A minibinder against Gordonia 3,4-dihydroxy-2-butanone-4-phosphate synthase

Target sequence: MNASATTITAQSAERENDADRAGDPTASAHADSATISEAFLSGRPVIVTGHGNAGLEAQMCFAGESFGADAAAFLVRHTSGFVLATVPKNVMTSAGLMLMTPGFDRDSGRFCVAVDASSGITTGISGADRAHTIGLLADPGARAEHFVRPGHVVPIAVGGAFSAVRWSIYDSIWAMSSSAGLSGVVATASVVNGVEELDAEFLSAFARRLGIQVVDVSGLGRDHHNFVPASAAQDS

Starting binder sequence: SELEASSKHQVLKDNDGNDLNVFSISTLFEDDDGEPFIQLTIAIFRNNRMVMVVVYGLAPEDAPLIDKIVDEEIDKVR

Predicted starting complex, target first:
Amino acid sequence: MNASATTITAQSAERENDADRAGDPTASAHADSATISEAFLSGRPVIVTGHGNAGLEAQMCFAGESFGADAAAFLVRHTSGFVLATVPKNVMTSAGLMLMTPGFDRDSGRFCVAVDASSGITTGISGADRAHTIGLLADPGARAEHFVRPGHVVPIAVGGAFSAVRWSIYDSIWAMSSSAGLSGVVATASVVNGVEELDAEFLSAFARRLGIQVVDVSGLGRDHHNFVPASAAQDS
Amino acid sequence: SELEASSKHQVLKDNDGNDLNVFSISTLFEDDDGEPFIQLTIAIFRNNRMVMVVVYGLAPEDAPLIDKIVDEEIDKVR
């Protein structure tokens, strides 16, 4: 076996504070909000990128409302294949979602216990089944009995008090969905560069080849949340 | 370019008694020459952290080794 491996580390809700990055006035997810909204509303993906503690990171995103089997296949093919769903507090409450680690302060996790839709799927494993589960999370009629636990879709809590503790790339993704008038539930998976580190040149070529818009959200936390001060990303 | 995927979820304990949530996804792809390979993605959640390992270059014949590879990655986190 001649396999190679790339390791990606992500932290929910912990400080991604980079005062230099957070203070950069030229970093903007505002660059073309109409284009981002159009992509989400039409069921097309967007790549969201920013600098985290471990360097450049990038997420390929589909709005949960339009995330069907074909979108799931595309997402799995072109990313790590591990799909998360962003969930704001109102979705957590209505769908009865629970954090894997109790609490949501700066030291607690924002990842939720994985769920599957309770009906309309087979095993919950396939891209199509995961897409169905995520679409249901995005449905305003979703309730706790519509899901079983554990499952195969890991929600990640975003916005509100979670973003006040720490603004992450997932909060920026939630804000883009919200700005488009959508639920804030977004299917997202990490862009990877094989066994190599992700860098700007690779990401630019990757996005160009696939015809996908890239949004740089470095430093966005100051201006994108309605109720979270920019200083919420305070530790470095 | 094959999009056949399978997923497995396990809940284990680390050496300190904390829950480890382990997800593994294997996807069958084809390279530029049409030769099949498996991409294995392992996501391990512990406390406030996710570690993700993407394994490339597994041949289809290596599929029986996937559980061993996953166990080795779990042991590194434990």
């Amino acid at each position: 076996m001649n396999a190679s491996a790339t390791t990606i580390t992500a932290q929910s809700a912990e400080r991604e504070n980079d005062a230099d990055r957070a203070g950069d006035p030229t970093a903007s997810a505002h660059a073309d909000s109409a284009t981002i909204s159009e992509a989400f509303l039409s069921g097309r993906p967007v790549i969201v990128t920013g600098h985290g503690n471990a360097g450049l990171e990038a997420q390929m995103c589909f709005a949960g409302e339009s995330f069907g089997a074909d979108a799931a296949a595309f997402l799995v093919r072109h990313t790590s294949g591990f799909v998360l769903a962003t969930v704001p507090k109102n979705v957590m409450t209505s769908a009865g979602l629970m954090l894997m680690t109790p609490g949501f302060d700066r030291d607690s996790g924002r990842f939720c216990v994985a769920v599957d839709a309770s009906s309309g799927i087979t095993t919950g494993i396939s891209g199509a089944d995961r897409a169905h589960t995520i679409g249901l999370l995005a449905d305003p009629g979703a309730r706790a009995e519509h899901f079983v636990r554990p499952g195969h879709v890991v929600p990640i809590a975003v916005g509100g008090a979670f973003s006040a503790v720490r603004w992450s790339i997932y909060d920026s993704i939630w804000a883009m969905s919200s700005s488009a008038g959508l639920s804030g539930v977004v299917a997202t998976a990490s862009v990877v560069n094989g066994v190599e580190e992700l860098d700007a040149e690779f990401l630019s070529a990757f996005a160009r080849r696939l015809g996908i818009q890239v949004v740089d959200v470095s430093g966005l936390g100051r201006d994108h949340h309605n109720f979270v001060p920019a200083s919420a990303a305070q530790d470095s | 370019s094959e999009l056949e995927a399978s997923s497995k979820h396990q809940v284990l304990k680390d050496n300190d008694g904390n829950d480890l949530n382990v997800f593994s996804i294997s996807t069958l792809f084809e390279d530029d020459d049409g030769e099949p390979f498996i991409q294995l993605t392992i996501a391990i959640f512990r406390n406030n952290r996710m570690v993700m390992v993407v394994v490339y270059g597994l041949a289809p014949e290596d599929a029986p080794l996937i559980d061993k590879i996953v166990d080795e990655e779990i042991d590194k986190v434990r």

The site on the synthase combined an exposed strand with a hydrophobic patch. The fourth strand of the 78-residue binder paired through backbone hydrogen bonds with target Ser4, Thr6, Ile8 and Ala10, while the face of its sheet covered target Phe82, Met100, Phe111 and Val154. Further contacts reached target Arg77, Ile125 and Pro150. All structures and effects described here were computed, with each model judged at its interface, and none was measured.

1. The first candidate, S1Y+F29Y, ranked worse than the starting design. Binder Phe29 had rested against target Arg77, whereas Tyr29 only grazed target Val76. Tyr1 brushed Arg77, where serine had made no lasting contact. Lost packing at position 29 may have been the cost, but the substitutions were not tested apart.

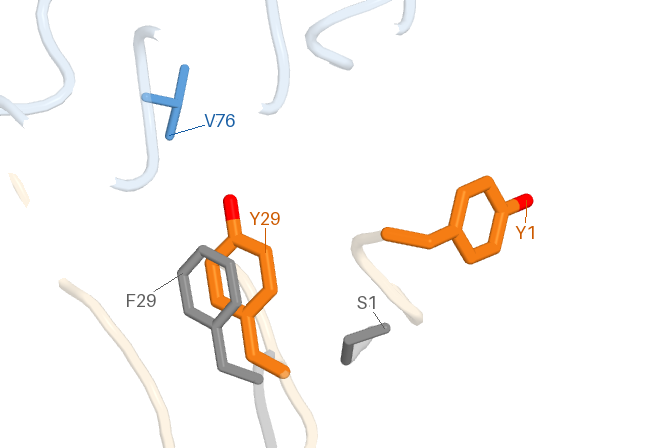
S1Y+F29Y near target Val76, with the old binder laid onto the new pose; in close-ups, old side chains are gray, new ones orange and target residues blue. In every panel, a dashed line is a polar contact in that particular model; the description keeps to bonds found in a majority of the models.

2. A43Y had a strongly negative predicted effect. Binder Ala43, on the third strand, had sat against target Phe82, and with tyrosine there the complex could not be modelled reliably. The methyl group probably occupied a space too shallow for an aromatic ring.

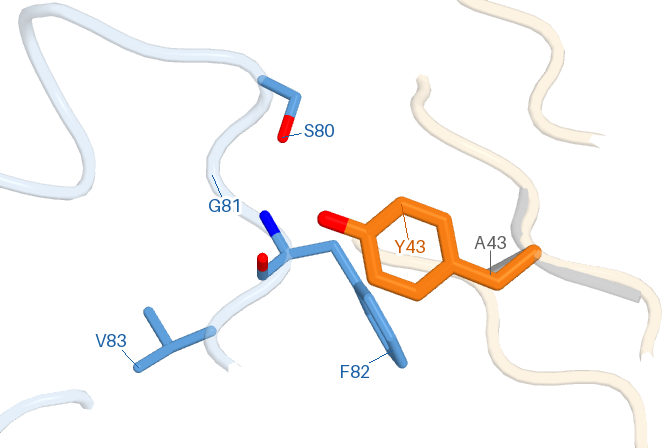
A43Y laid onto the earlier design's pose, with target Ser80, Gly81, Phe82 and Val83.

3. With S7N, the candidate ranked worse. Ser7, on the binder's first strand, had touched target Ile125, and asparagine reached target His152 as well. The added contact brought no benefit, perhaps because the space favored a smaller side chain.

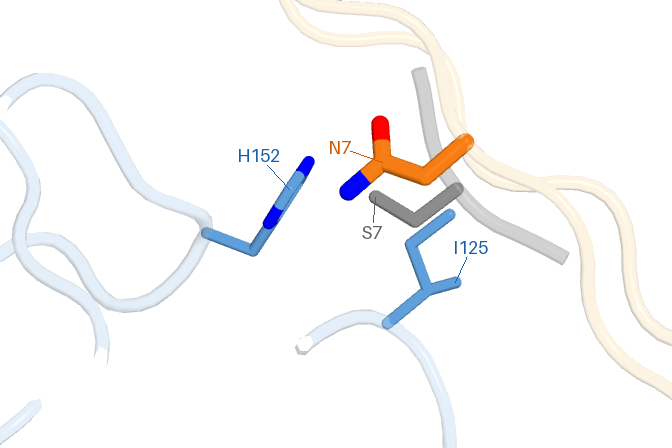
S7N beside target Ile125 and His152.

4. F45H ranked far worse. Binder Phe45 had lain among target Phe82, Met100, Phe111 and Val154, but the histidine candidate had no dependable placement. A polar imidazole was presumably ill suited to surroundings that offered little to replace its hydrogen bonds with water.

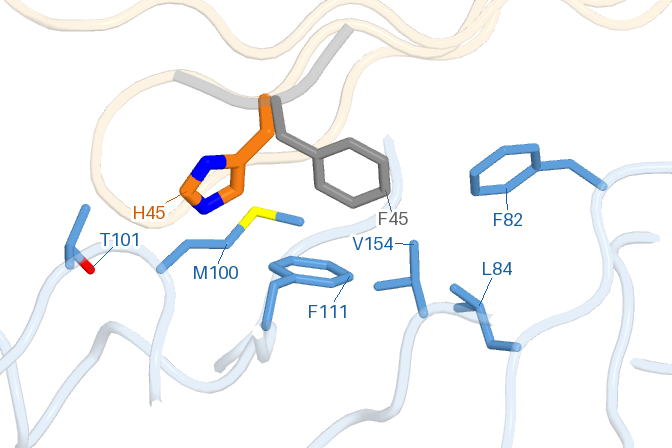
F45H among target Phe82, Met100, Phe111 and Val154.

5. The predicted effect of F45W was strongly negative. In place of the hydrophobic contacts of binder Phe45, there was again no trustworthy bound arrangement. Tryptophan is largely nonpolar, so the result suggested that this part of the patch also limited size.

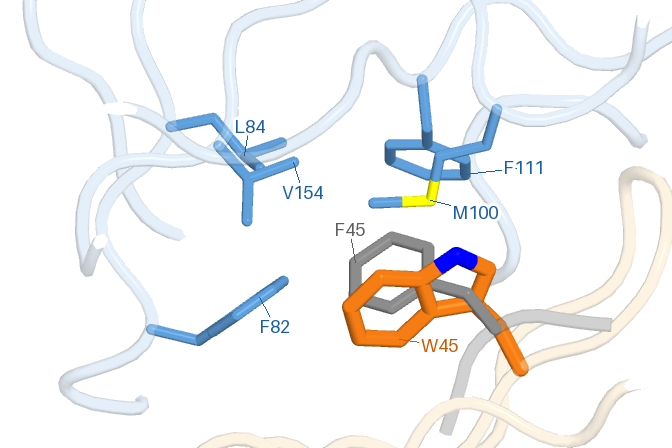
F45W with target Phe82, Leu84, Met100, Phe111 and Val154.

6. S6T+N21H ranked far better and became the working design. Binder Thr6, like the serine, only skimmed target Ile125, and binder His21 lay against target Met100 as the asparagine had. Nearby, binder Ser7 gained a hydrogen bond to target His152, and binder Ile25 met target Ile125. Threonine's preference for strands may have steadied the sheet, or the histidine ring may have suited methionine better, but neither substitution could be credited alone.

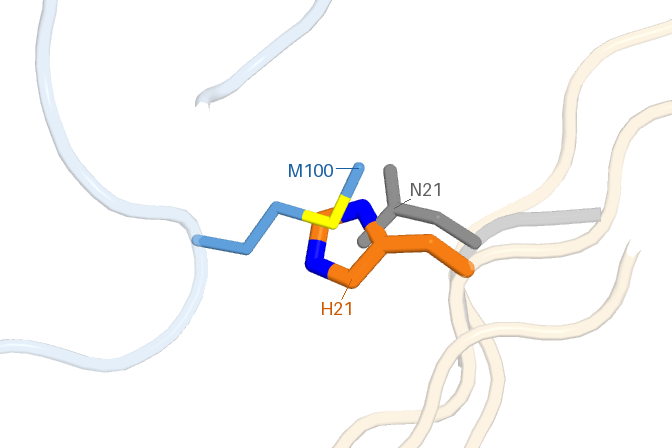
N21H beside target Met100.

7. A5R ranked far worse than the new working design. Binder Ala5 had lightly touched target Ile125. Arginine leaned on it more fully but came close to the like charge of target Arg130, and the newly gained contacts of binder Ser7 and Ile25 disappeared. The longer side chain probably disturbed the seating of the first strand, with repulsion a possible added cost.

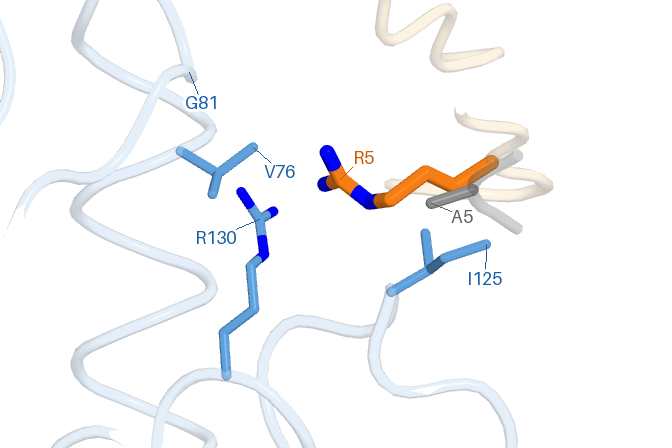
A5R with target Val76, Gly81, Ile125 and Arg130.

8. For T27S+Y56F, the predicted effect was large and negative. Binder Ser27 lost threonine's faint contact with target Val76. Binder Phe56 kept the backbone bond to target Ser4 and the contact with Gly194, and added target Thr6, while binder Ile25 parted from target Ile125. Removing a branched residue may have loosened the second strand, although the two effects could not be separated.

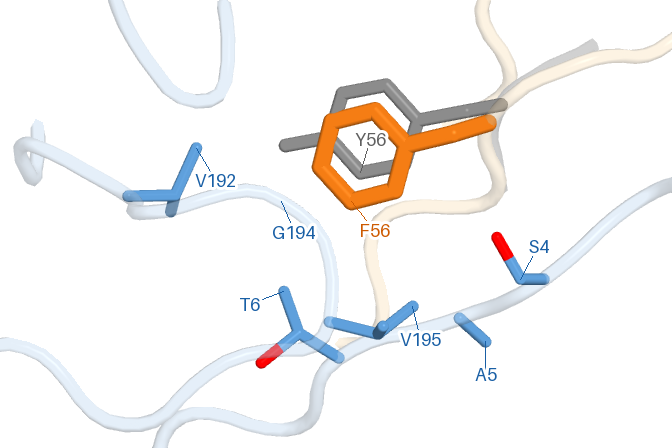
Y56F near target Ser4, Thr6, Val192 and Gly194.

9. S7V+N48G ranked far worse. Binder Val7 touched target Ile125 and His152 but lacked the hydroxyl that had bonded to the histidine. Binder Gly48 exchanged asparagine's backbone pairing with target Ser12, and its packing along Asp107 to Gly109, for a backbone bond to target Thr101. The binder shifted: its Arg49 and Val55 reached target Asp107 and Ser80, respectively, but its Met50 lost target Ala10 and Phe82, and its Ile25 lost Ile125. Either substitution could have caused the movement.

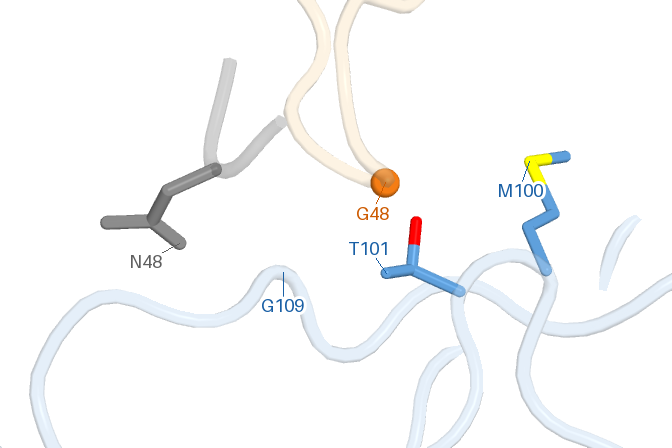
N48G near target Met100, Thr101 and Gly109, with the old binder laid onto the new pose.

10. R49F produced a strongly negative predicted effect. At this position on the binder's fourth strand, arginine and phenylalanine both lay against target Gln11. The substitution removed a positive charge, but the contacts did not explain the result.

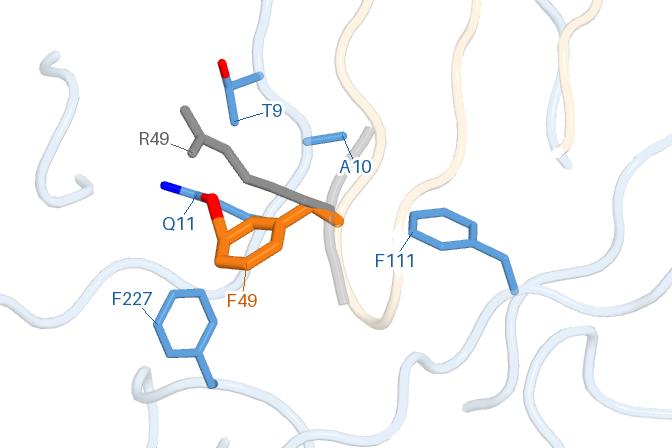
R49F with target Thr9, Ala10, Gln11 and Phe111.

11. Y56Q left the ranking essentially unchanged and was not kept. Binder Gln56 preserved the backbone bond to target Ser4 but gave up the ring's contact with target Gly194. Target Phe82 gained binder Thr41 and lost binder Met50, while binder Leu58 left target Met1. Strand pairing seemed to matter more here than the aromatic ring.

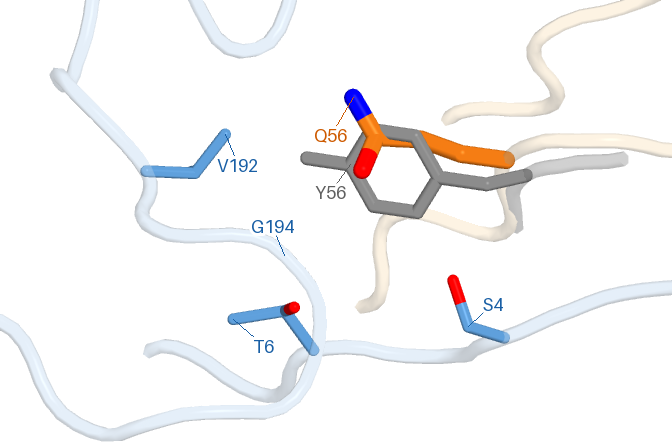
Y56Q beside target Ser4, Thr6, Val192 and Gly194.

12. N48Y ranked about level with the working design, which stayed as it was. In this binder loop, tyrosine retained contact with target Ser108 and Gly109 and added Thr101, but lost Asp107 and the backbone bond to Ser12. The ring's broader surface may have offset those losses.

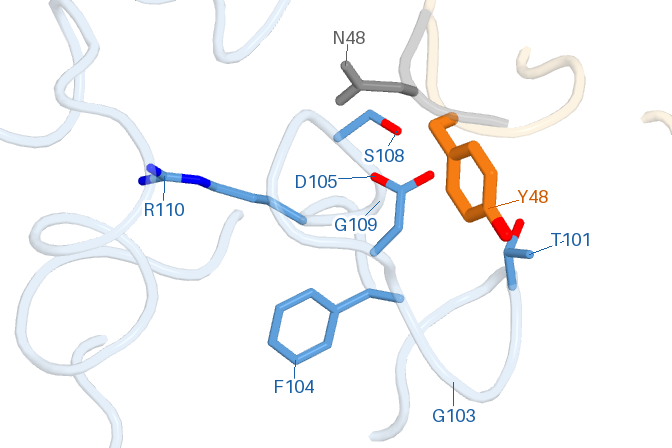
N48Y near target Thr101, Phe104, Ser108 and Gly109.

13. The predicted effect of I69V was neutral, and it was not carried forward. Ile69, in the binder's helix, had reached target Met1, whereas the shorter valine made no persistent contact. That contact, at the very end of the target chain, probably contributed little.

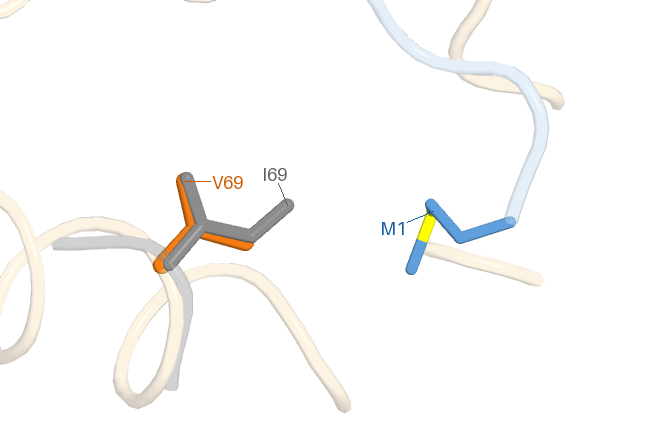
I69V with target Met1.

14. A5L ranked far worse. Binder Leu5 lost even alanine's light touch on target Ile125, and binder Leu58 separated from target Met1. These small changes hardly accounted for so large an effect. Since uncharged leucine and charged arginine both fared badly, bulk was the likelier shared difficulty.

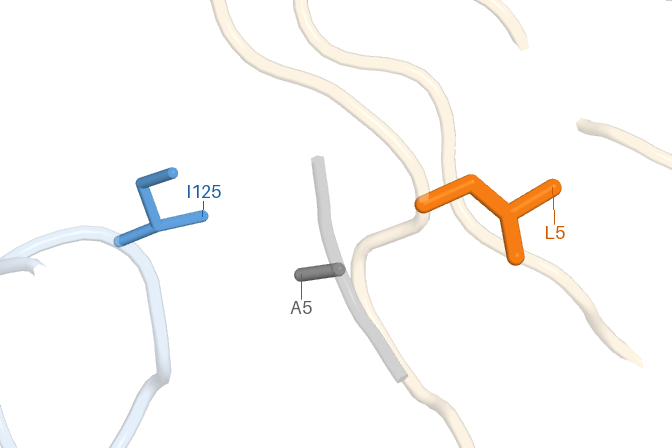
A5L beside target Ile125.

15. M52L had a positive predicted effect and entered the working design. Binder Leu52 kept methionine's backbone pairing with target Ile8 and its packing against Ile8 and Phe82, though not against Ser80. Binder Thr41 gained target Phe82 and binder Tyr56 gained target Thr6, while binder Leu58 lost target Met1. Leucine, more compact and less flexible, may have let the sheet settle more closely onto the patch.

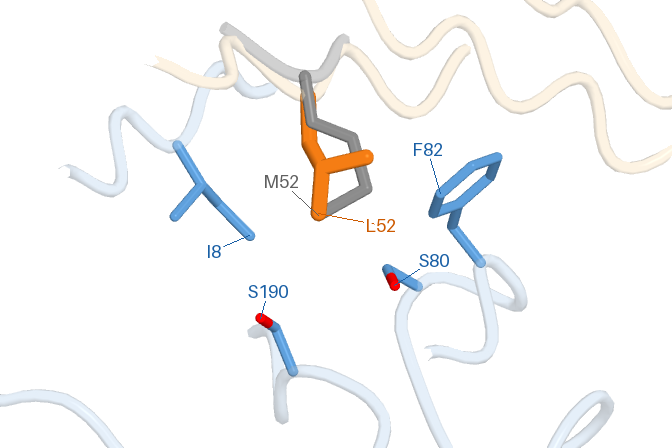
M52L among target Ile8, Ser80, Phe82 and Ser190.

16. With Q39K, the candidate ranked better and became the working design. Binder Gln39 had hydrogen-bonded to the backbone of target Val76 and Ser80; lysine bonded to that of Val76, Arg77 and Thr79, where a target helix ended. Carbonyl oxygens exposed at a helix end are good partners for an ammonium group, which plausibly explained the gain. Binder Leu3 also picked up target Gly127, and binder Asn48 made contact with target Ser108 and Gly109.

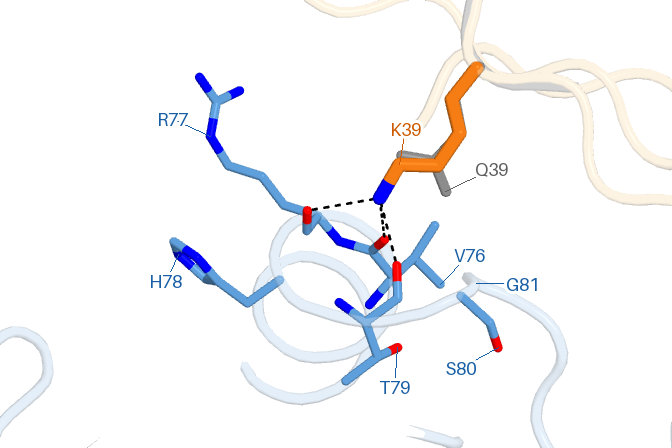
Q39K with target Val76, Arg77, Thr79 and Ser80.

17. F45I made no appreciable difference to the ranking, and phenylalanine was retained. Binder Ile45 still met target Met100 and Phe111 but no longer reached Phe82 or Val154, and binder Asn48 lost its packing against target Ser108 and Gly109. Set beside histidine and tryptophan, isoleucine suggested that the position needed a nonpolar group of moderate size, aromatic or otherwise.

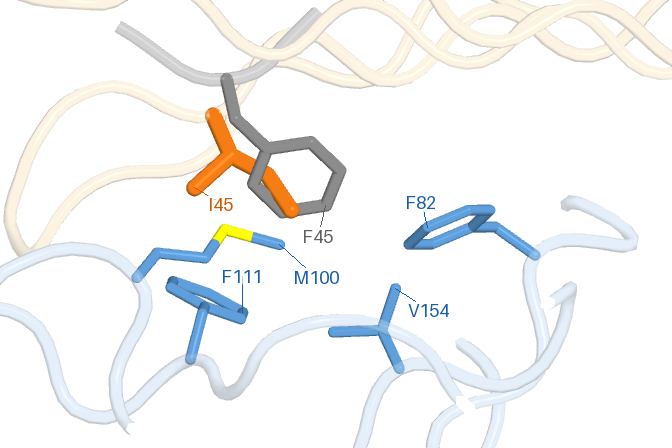
F45I among target Phe82, Met100, Phe111 and Val154.

18. A43Q ranked far worse. Binder Gln43 still touched target Phe82, as alanine had, but binder Met50 lost its hold on that ring. Binder Leu3 and Asn48 also parted from target Gly127 and Gly109, respectively. As with tyrosine, the larger side chain probably crowded a closely fitted part of the interface.

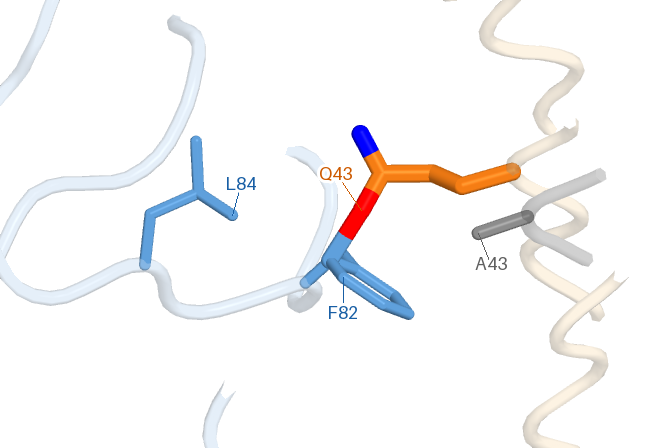
A43Q beside target Phe82 and Leu84.

The best design overall was candidate 16, which carried S6T+N21H+Q39K+M52L. It ranked far better than the start, and its interface was predicted with confidence.

Final binder sequence: SELEATSKHQVLKDNDGNDLHVFSISTLFEDDDGEPFIKLTIAIFRNNRMVLVVVYGLAPEDAPLIDKIVDEEIDKVR

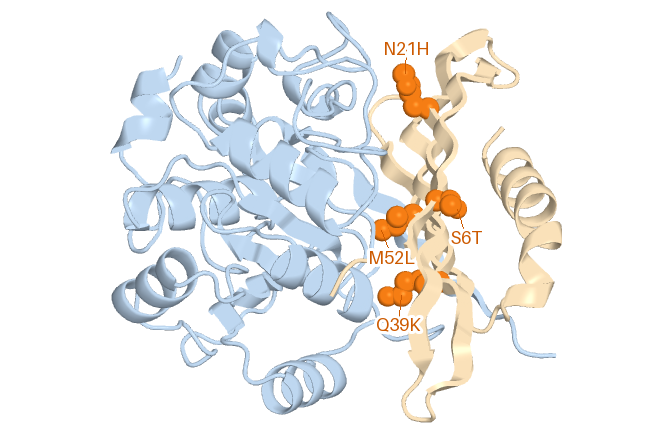
The whole final complex, with the target pale blue, the binder pale orange and the side chains that differ from the start as orange spheres.

The predictions favored a binder that paired with the target's N-terminal strand through the backbone of positions 50, 52, 54 and 56, and covered target Phe82 with a close-fitting, mostly nonpolar face. Binder Phe23, Ile25, Thr41 and Met50 contributed to that face but were never varied. Among the binder positions tested, 43 did best as alanine, 45 accepted phenylalanine or isoleucine, and 52 preferred leucine to methionine.

Around this core, the models favored binder Lys39 against the backbone at the target's helix end, a small hydrogen-bonding Ser7 beside target His152, and Ala5 beside target Ile125. Binder Thr6 and His21 were supported only as a pair, and Arg49 outranked phenylalanine for reasons that remained unclear. Binder positions 48, 56 and 69 tolerated tyrosine, glutamine and valine, respectively. The changes to avoid were added bulk at binder positions 5 and 43, a polar or oversized ring at 45, and replacement of Ser7, with a positive charge near target Arg130 a further possible liability.